Varying an antibody against proteasome assembly chaperone 3

The starting design is an antibody Fv that sits across a helix and the neighboring loops of proteasome assembly chaperone 3, from birds of the Neognathae.

Target sequence: MAASPIVPSKRREEAVRGVRTEVVCTAFSNSILVVVTQYGKMGTLVYVDPDTVGDNIGRPSLSTKVLLGKDEPLVHVCAKNLVAFVSQEAGNKPVLLAMALKDKTMEGIQALREVIRSCQVW

Starting design: VH: EVQLVQSGAEVKKPGESLKISCKGSGYTSGNYYDGWVRQMPGKGLEWMGDINMKYGNTYYSEKFKVQVTISADKSISTAYLQWSSLKASDTAMYYCARNRGGPMSGFHYWGQGTLVTVSS VL: DIVMTQTPLSLSVTPGQPASISCRSSQSDLEDILLSIPHWYLQKPGQSPQLLIYEVSKRFEGVPDRFSGSGSGTDFTLKISRVEAEDVGVYYCMQSDIFFSTFGQGTKVEIK

The predicted pose of the binder on its target:
């Protein structure tokens, strides 16, 4: 019988601004896993949660929590800017992000978002 | 080819309710948003809000978030813009527009507009 | 809140000459740039707006190559290398972040 994927997943490997980059996006029923690595390893694990305003009148927001790895301000900034669009486009699903970045510049993060989009499973 | 067809012009009095529609054809599967844009007579474009046509989540401009409701019937590819109580200042042309791939992708397709006139 | 400022607000161009329209946003930090992406639209007289350039520099299908977009940070530009009579109308920039979009005031382009 033909096997259906239990969880949809896409992978891309390419040079991004001269840096070897691997991206994997996997869709679970209630969350999206995104892996972005420029070191060939999983790196820091960050949970990106689209906070729900109880009465739905407030502004949408995102919170971030480092689950594994060093918790420093730049990690939260990078995580939000890399995958906030994934959460929103997936209907406010949380994103579990594993990231290991060499290029944390504005231009680097912008380029990485394009690779993540090419791996859209949501 | 994607086409967005909006409901016809409306003439209303202050205090009345109104729901206008935007029906898409040329369907493609995937994740896209329908948005609403206001243009007051002789003025520029104002983004009012949008709705994810796959998941139903909505996002509103602060200016409009308590004044209108954006909704959809996904089974017929139709988005709605609704007022519970119209004001004379709601007189304007209202466009619907559709993006492809998310709200940051820009509005790729536009409806023909619905003129709403609110006067005593 | 992002404020988008277009310059000029009005432009009169001799046919065949280049035109340039600038759009500046009120914010430019790492989060704003990654969360906020500009697009350009044309509204011809009596018509609905139409997309010209999306995501800074990507030309929408069917848009002539005389239209180009560029910019970074808070400063973005739409260029028309050779203005034609069919290019008259009002040009709008729009910044989109993951939650909100904001239009500029518009630039009216006329043929003189």
């Amino acid at each position: 019988m033909a096997a259906s994927p239990i969880v949809p997943s896409k992978r891309r490997e390419e040079a991004v601004r001269g840096v070897r980059t691997e991206v994997v996006c996997t869709a679970f029923s209630n969350s999206i896993l995104v892996v972005v690595t420029q070191y060939g390893k999983m790196g820091t694990l960050v949970y990106v949660d689209p906070d729900t305003v109880g009465d739905n009148i407030g502004r949408p927001s995102l919170s971030t929590k480092v689950l594994l790895g060093k918790d420093e301000p730049l990690v939260h900034v990078c995580a939000k800017n890399l995958v906030a669009f994934v959460s929103q486009e997936a209907g406010n699903k949380p994103v579990l992000l594993a990231m290991a970045l060499k290029d944390k510049t504005m231009e680097g993060i912008q380029a990485l978002r394009e690779v993540i989009r090419s791996c859209q499973v949501w | 080819e994607v086409q967005l067809v909006q409901s016809g012009a409306e003439v209303k009095k202050p205090g009345e309710s109104l729901k206008i529609s935007c029906k898409g054809s040329g369907y493609t599967s995937g994740n896209y948003y329908d948005g609403w844009v206001r243009q007051m007579p002789g003025k520029g474009l104002e983004w009012m809000g949008d709705i994810n046509m796959k998941y139903g989540n909505t996002y509103y401009s602060e200016k409009f978030k308590v004044q209108v409701t954006i909704s959809a019937d996904k089974s017929i590819s139709t988005a709605y813009l609704q007022w519970s109580s119209l004001k004379a200042s709601d007189t304007a042309m209202y466009y619907c527009a559709r993006n492809r791939g998310g709200p940051m992708s820009g509005f790729h397709y536009w409806g023909q507009g619905t003129l709403v006139t609110v006067s005593s | 809140d992002i404020v988008m400022t277009q310059t000029p607000l009005s432009l009169s161009v001799t046919p065949g000459q280049p035109a340039s329209i600038s759009c500046r946003s009120s914010q430019s930090d790492l989060e704003d740039i990654l969360l906020s992406i500009p697009h350009w639209y044309l509204q011809k007289p009596g018509q609905s707006p139409q997309l010209l350039i999306y995501e800074v520099s990507k030309r929408f299908e069917g848009v002539p190559d005389r239209f180009s977009g560029s910019g970074s940070g808070t400063d973005f530009t739409l260029k028309i290398s050779r203005v034609e009579a069919e290019d008259v109308g009002v040009y709008y920039c729009m910044q989109s972040d993951i939650f909100f979009s904001t239009f500029g005031q518009g630039t009216k382009v006329e043929i003189k």

Numbering runs sequentially along each chain. The heavy chain's binding loops, or CDRs, gather around target Gln88 and Glu89, near the end of the helix. Light CDR3 covers target Ala84 and Phe85 and reaches the loop at Pro60. All structures and shifts in binding described here are computed, and none has been checked by experiment. Each step is compared with the best design so far, called the reference.

Changing heavy Gly102 to Pro is predicted to be harmful. This CDR3 glycine only grazes target Glu89, and the variant cannot be placed reliably. Proline may restrict a backbone that needs glycine's freedom.

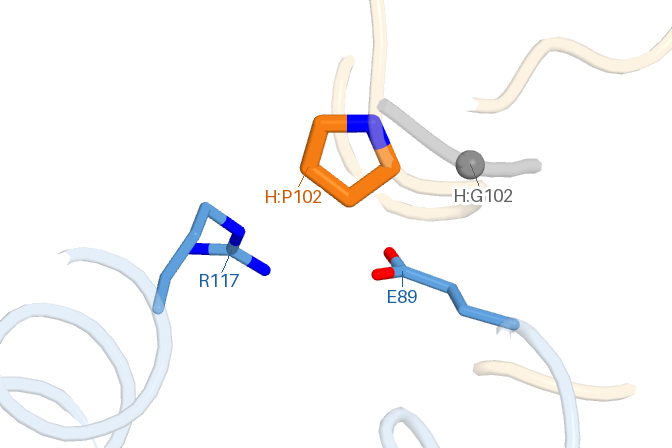
Heavy Gly102 to Pro, with the old residue gray, the new one orange, and target Glu89 and Arg117 blue. Here and below, any dashes link polar atoms that lie close in one sampled model; the discussion ignores those that don't recur across predictions.

With heavy Tyr55 to Asn, predicted affinity decreases. The CDR2 tyrosine lies against target Ala90 and Gly91. No dependable structure emerges for the variant, but a small amide would probably cover less of that surface.

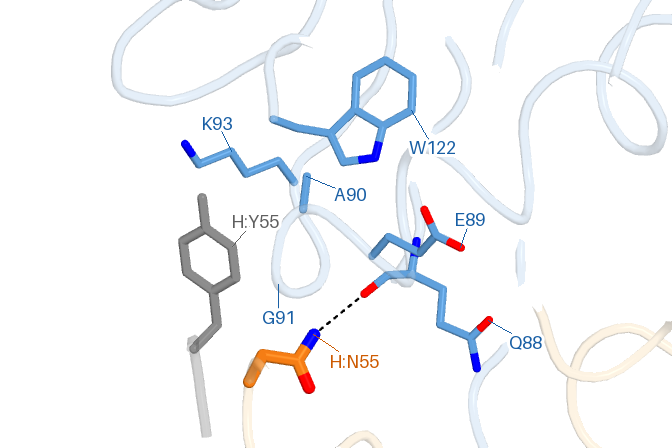
Heavy Tyr55 to Asn, near target Glu89, Ala90 and Gly91.

Heavy Met104 to Glu is disfavored by the calculation. This CDR3 methionine rests on target Arg113. Glutamate could in principle pair with the arginine, but the variant's placement is too uncertain to show a salt bridge.

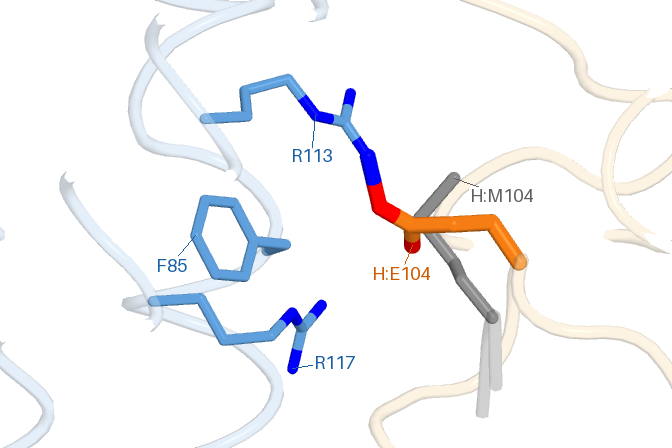
Heavy Met104 to Glu, with target Phe85, Arg113 and Arg117.

The design with heavy Asn31 to Asp is expected to be a far weaker binder. The CDR1 asparagine touches target Glu89 and hydrogen bonds to its backbone. The new geometry is unresolved, but aspartate lacks the amide's hydrogen bond donor and may also be repelled by that glutamate.

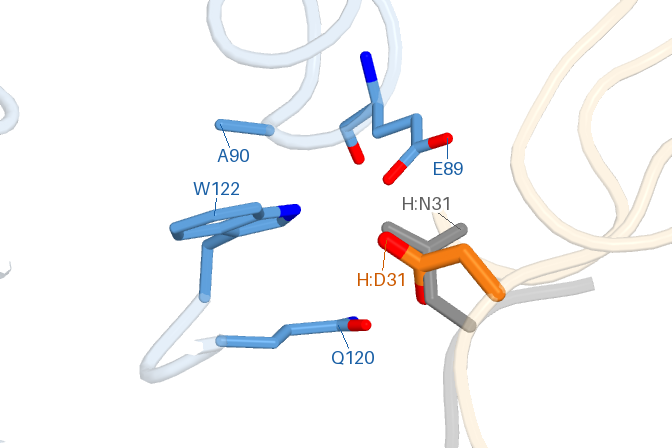
Heavy Asn31 to Asp, beside target Glu89 and Gln120.

Heavy Asn57 to Gln comes out behind in the prediction. In CDR2, the asparagine bonds to the backbone of target Gln88 and fits against Gly91 and Asn92. The variant has no trustworthy model, though its extra carbon could push the amide out of position.

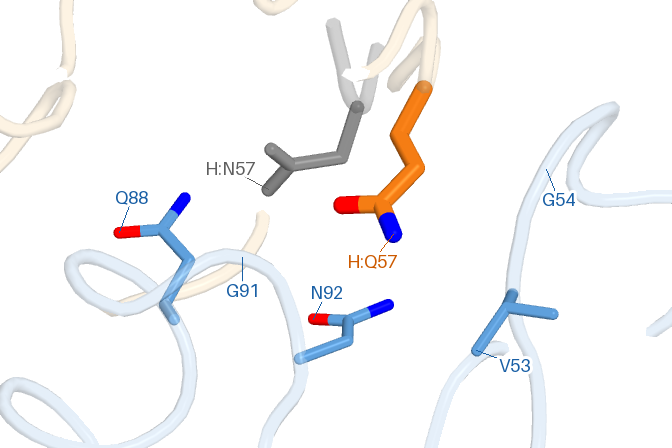
Heavy Asn57 to Gln, with target Gln88, Gly91 and Asn92.

On changing light Ile98 to Val, predicted affinity increases greatly, and the variant becomes the reference. This CDR3 position keeps its packing on target Ala84 and its backbone hydrogen bond to Gln88, while losing contact with Phe85. The smaller side chain may let the loop settle more comfortably, although the contacts alone do not explain so large a gain.

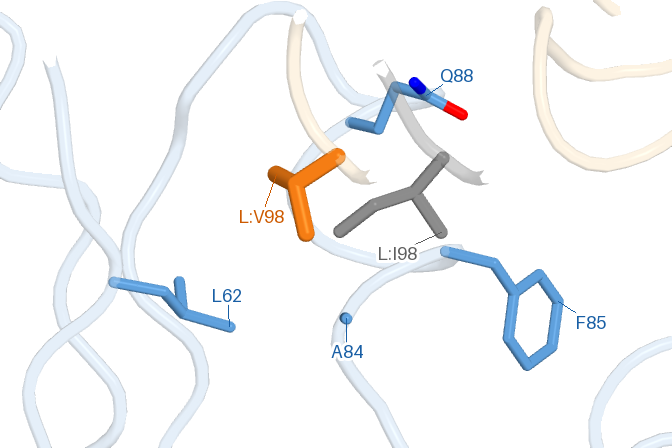
Light Ile98 to Val, facing target Ala84, Phe85 and Gln88.

The calculation disfavors light Leu35 to Ser. The CDR1 leucine leans on target Asn81, whereas serine hydrogen bonds to Asn81 and Arg113, and light Leu34 gains contact with target Lys80. The new bonds may not repay the lost nonpolar packing and the cost of shedding water.

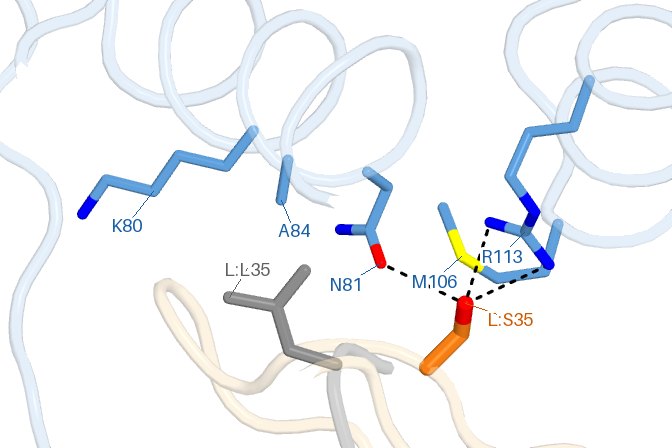
Light Leu35 to Ser, among target Lys80, Asn81 and Arg113.

Heavy Gly30 to Thr is predicted to be harmless but no improvement, so the reference stays. Neither residue holds a steady target contact from this CDR1 position. Elsewhere, heavy Tyr33 gains a bond to target Gln88, while light Phe99 and Phe100 lose contact with target Ser61 and Arg59, respectively.

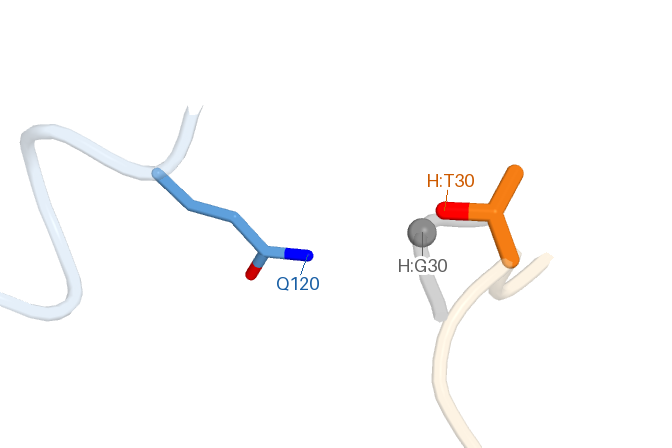
Heavy Gly30 to Thr, with target Gln120.

Light Asp32 to Phe leaves predicted affinity about the same and is not kept. The CDR1 aspartate forms a salt bridge with target Lys80, while phenylalanine finds no lasting partner. That bridge seems to contribute little overall.

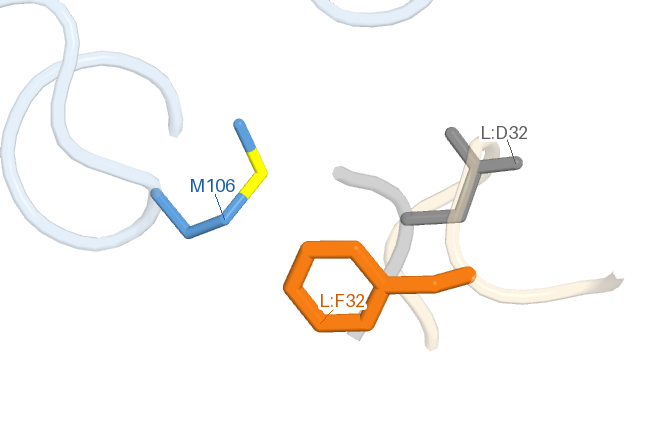
Light Asp32 to Phe, with target Met106 and the old binder overlaid on the new pose.

Heavy Met104 to Asn is expected to give a weaker binder. In the current reference the methionine has no persistent target contact. Asparagine adds a hydrogen bond to target Arg113, and light Leu34 meets target Lys80, so the contacts do not account for the decline. Together with the glutamate result, this suggests that the position tolerates polar side chains poorly.

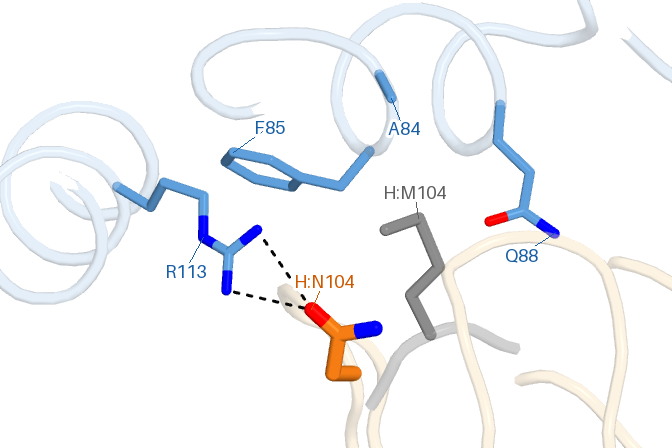
Heavy Met104 to Asn, near target Phe85, Gln88 and Arg113.

Heavy Tyr33 to Phe comes out ahead in the prediction and joins light Val98 in the reference. Removing the hydroxyl costs this CDR1 residue its bond to the backbone of target Gln88, but the ring now lies against Glu89 as well as Gln88. Packing appears to matter more here than that bond.

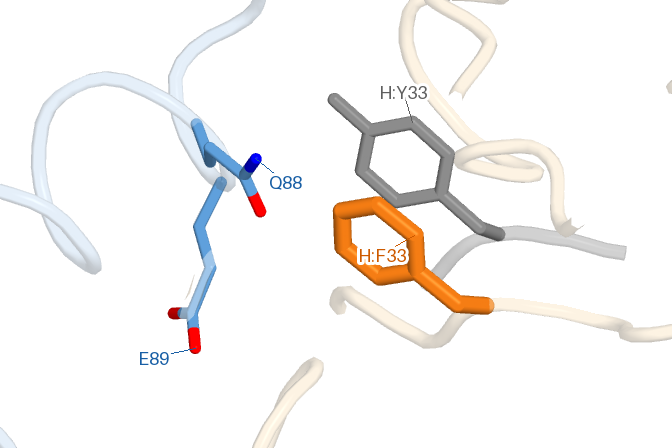
Heavy Tyr33 to Phe, beside target Gln88 and Glu89.

Heavy Pro103 to Ser is predicted to be helpful and is carried forward. In the reference, this CDR3 proline contacts only target Glu89. Serine touches both Phe85 and Glu89, hydrogen bonds to Gln88, and uses its backbone to bond with Glu89 and Arg117. It supplies a hydroxyl and a backbone NH that proline lacks, which plausibly suits this polar patch.

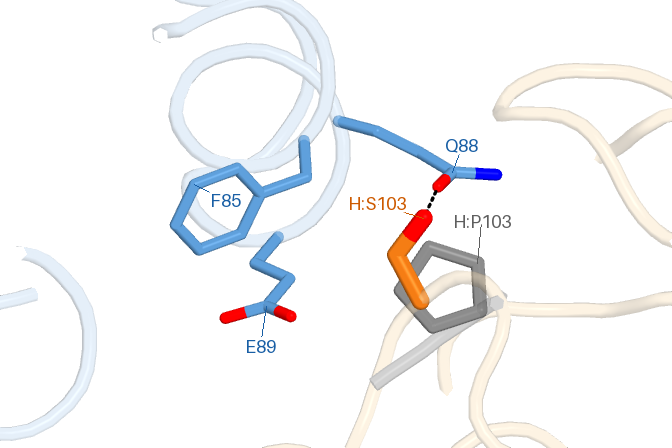
Heavy Pro103 to Ser, with target Phe85, Gln88 and Glu89.

With light Phe99 to Asn, predicted affinity decreases. The CDR3 ring spans target Pro60, Ser61 and Leu62, while asparagine reaches only Pro60. Bonds from heavy Asn31 to target Gln120 and from heavy Ser103 to target Arg117 also disappear. Poorer coverage of the target loop is a likely cause.

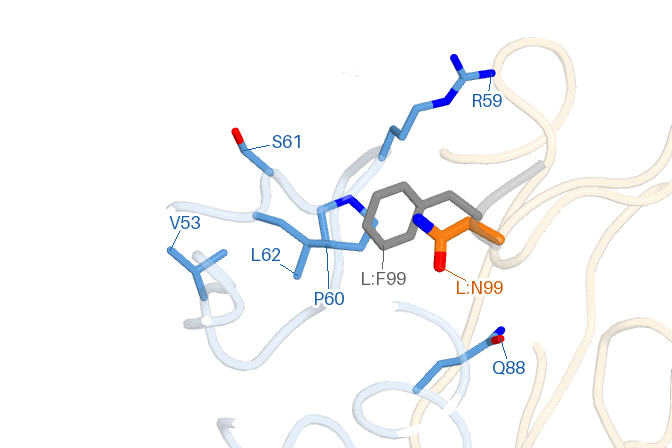
Light Phe99 to Asn, along target Pro60, Ser61 and Leu62.

Light Leu30 to Pro comes out level in the prediction and is set aside. Neither residue engages the target steadily from this CDR1 site. Heavy Asn31 loses its bonds to target Glu89 and Gln120, hinting that the earlier aspartate penalty involves charge more than a missing bond.

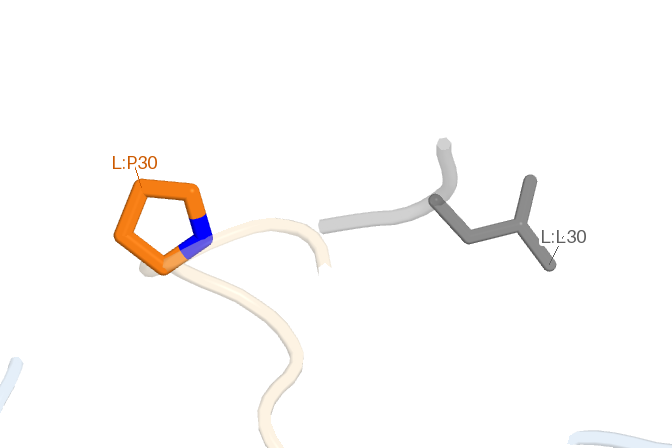
Light Leu30 to Pro, with the old binder overlaid on the new pose and no target residue near enough to draw.

Light Leu34 to Trp is predicted to be neutral, leaving the reference unchanged. The CDR1 leucine just brushes target Lys80 and Asn81, while tryptophan presses against Leu62, Lys80 and Ala84. Heavy Asn31 loses its bond to target Gln120. Broader contact evidently need not bring a net gain.

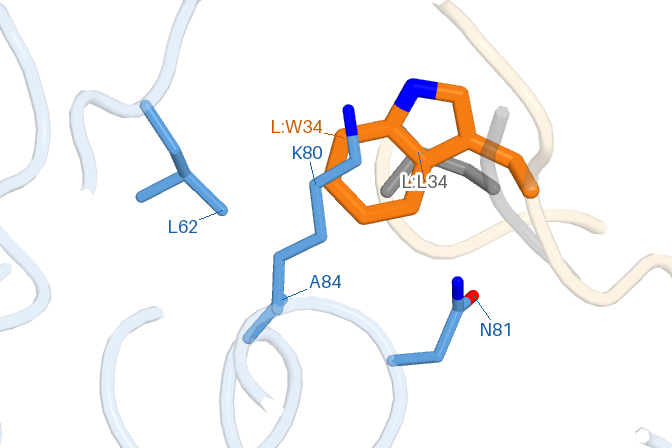
Light Leu34 to Trp, among target Leu62, Lys80, Asn81 and Ala84.

Heavy Gly101 to Tyr makes little difference to predicted affinity and is not adopted. The CDR3 backbone keeps its bond to target Arg117, and the ring adds packing there. That may be offset as heavy Ser103 loses its contacts with target Glu89, and heavy Asn31 its bond to target Gln120.

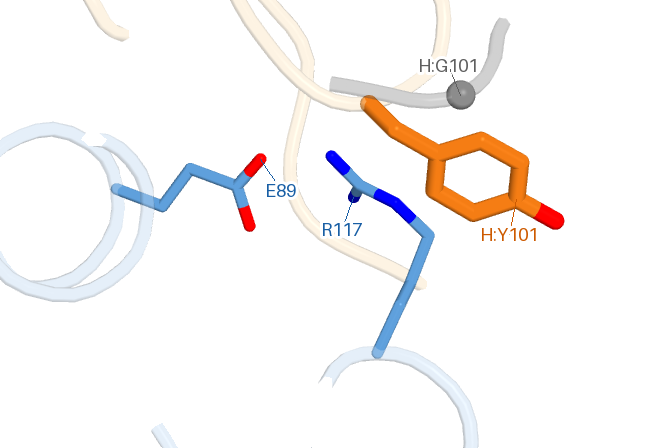
Heavy Gly101 to Tyr, with target Glu89 and Arg117.

The best design of the series combines light Ile98 to Val, heavy Tyr33 to Phe and heavy Pro103 to Ser. Its interface is modelled with confidence, and it is expected to be a far stronger binder than the start.

Final design: VH: EVQLVQSGAEVKKPGESLKISCKGSGYTSGNYFDGWVRQMPGKGLEWMGDINMKYGNTYYSEKFKVQVTISADKSISTAYLQWSSLKASDTAMYYCARNRGGSMSGFHYWGQGTLVTVSS VL: DIVMTQTPLSLSVTPGQPASISCRSSQSDLEDILLSIPHWYLQKPGQSPQLLIYEVSKRFEGVPDRFSGSGSGTDFTLKISRVEAEDVGVYYCMQSDVFFSTFGQGTKVEIK

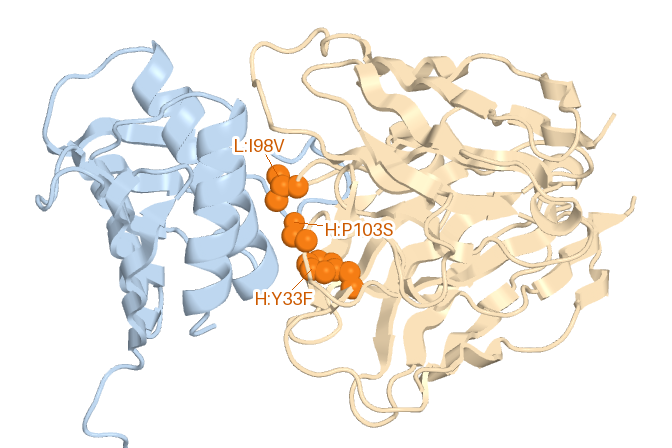
The final complex, with the target pale blue, the binder pale orange and the changed side chains as orange spheres.

The predictions favor a binder that fits closely around target Gln88 and Glu89. On the heavy chain, that means short, neutral amides at 31 and 57, phenylalanine at 33, an aromatic ring at 55 over target Ala90 and Gly91, and a small hydrogen bonding serine at 103. On the light chain, they favor compact valine at 98 against the helix, an aromatic ring at 99 along the target's Pro60 loop, and nonpolar leucine at 35.

They disfavor a negative charge at heavy 31 most strongly, and also proline at heavy 102, a longer amide at heavy 57, and the polar replacements tried at heavy 55 and 104 and light 35 and 99. Added bulk at light 34 or heavy 101 is tolerated without predicted benefit. Against this target, the calculation appears to reward a side chain that suits its surroundings more than one that simply adds contacts.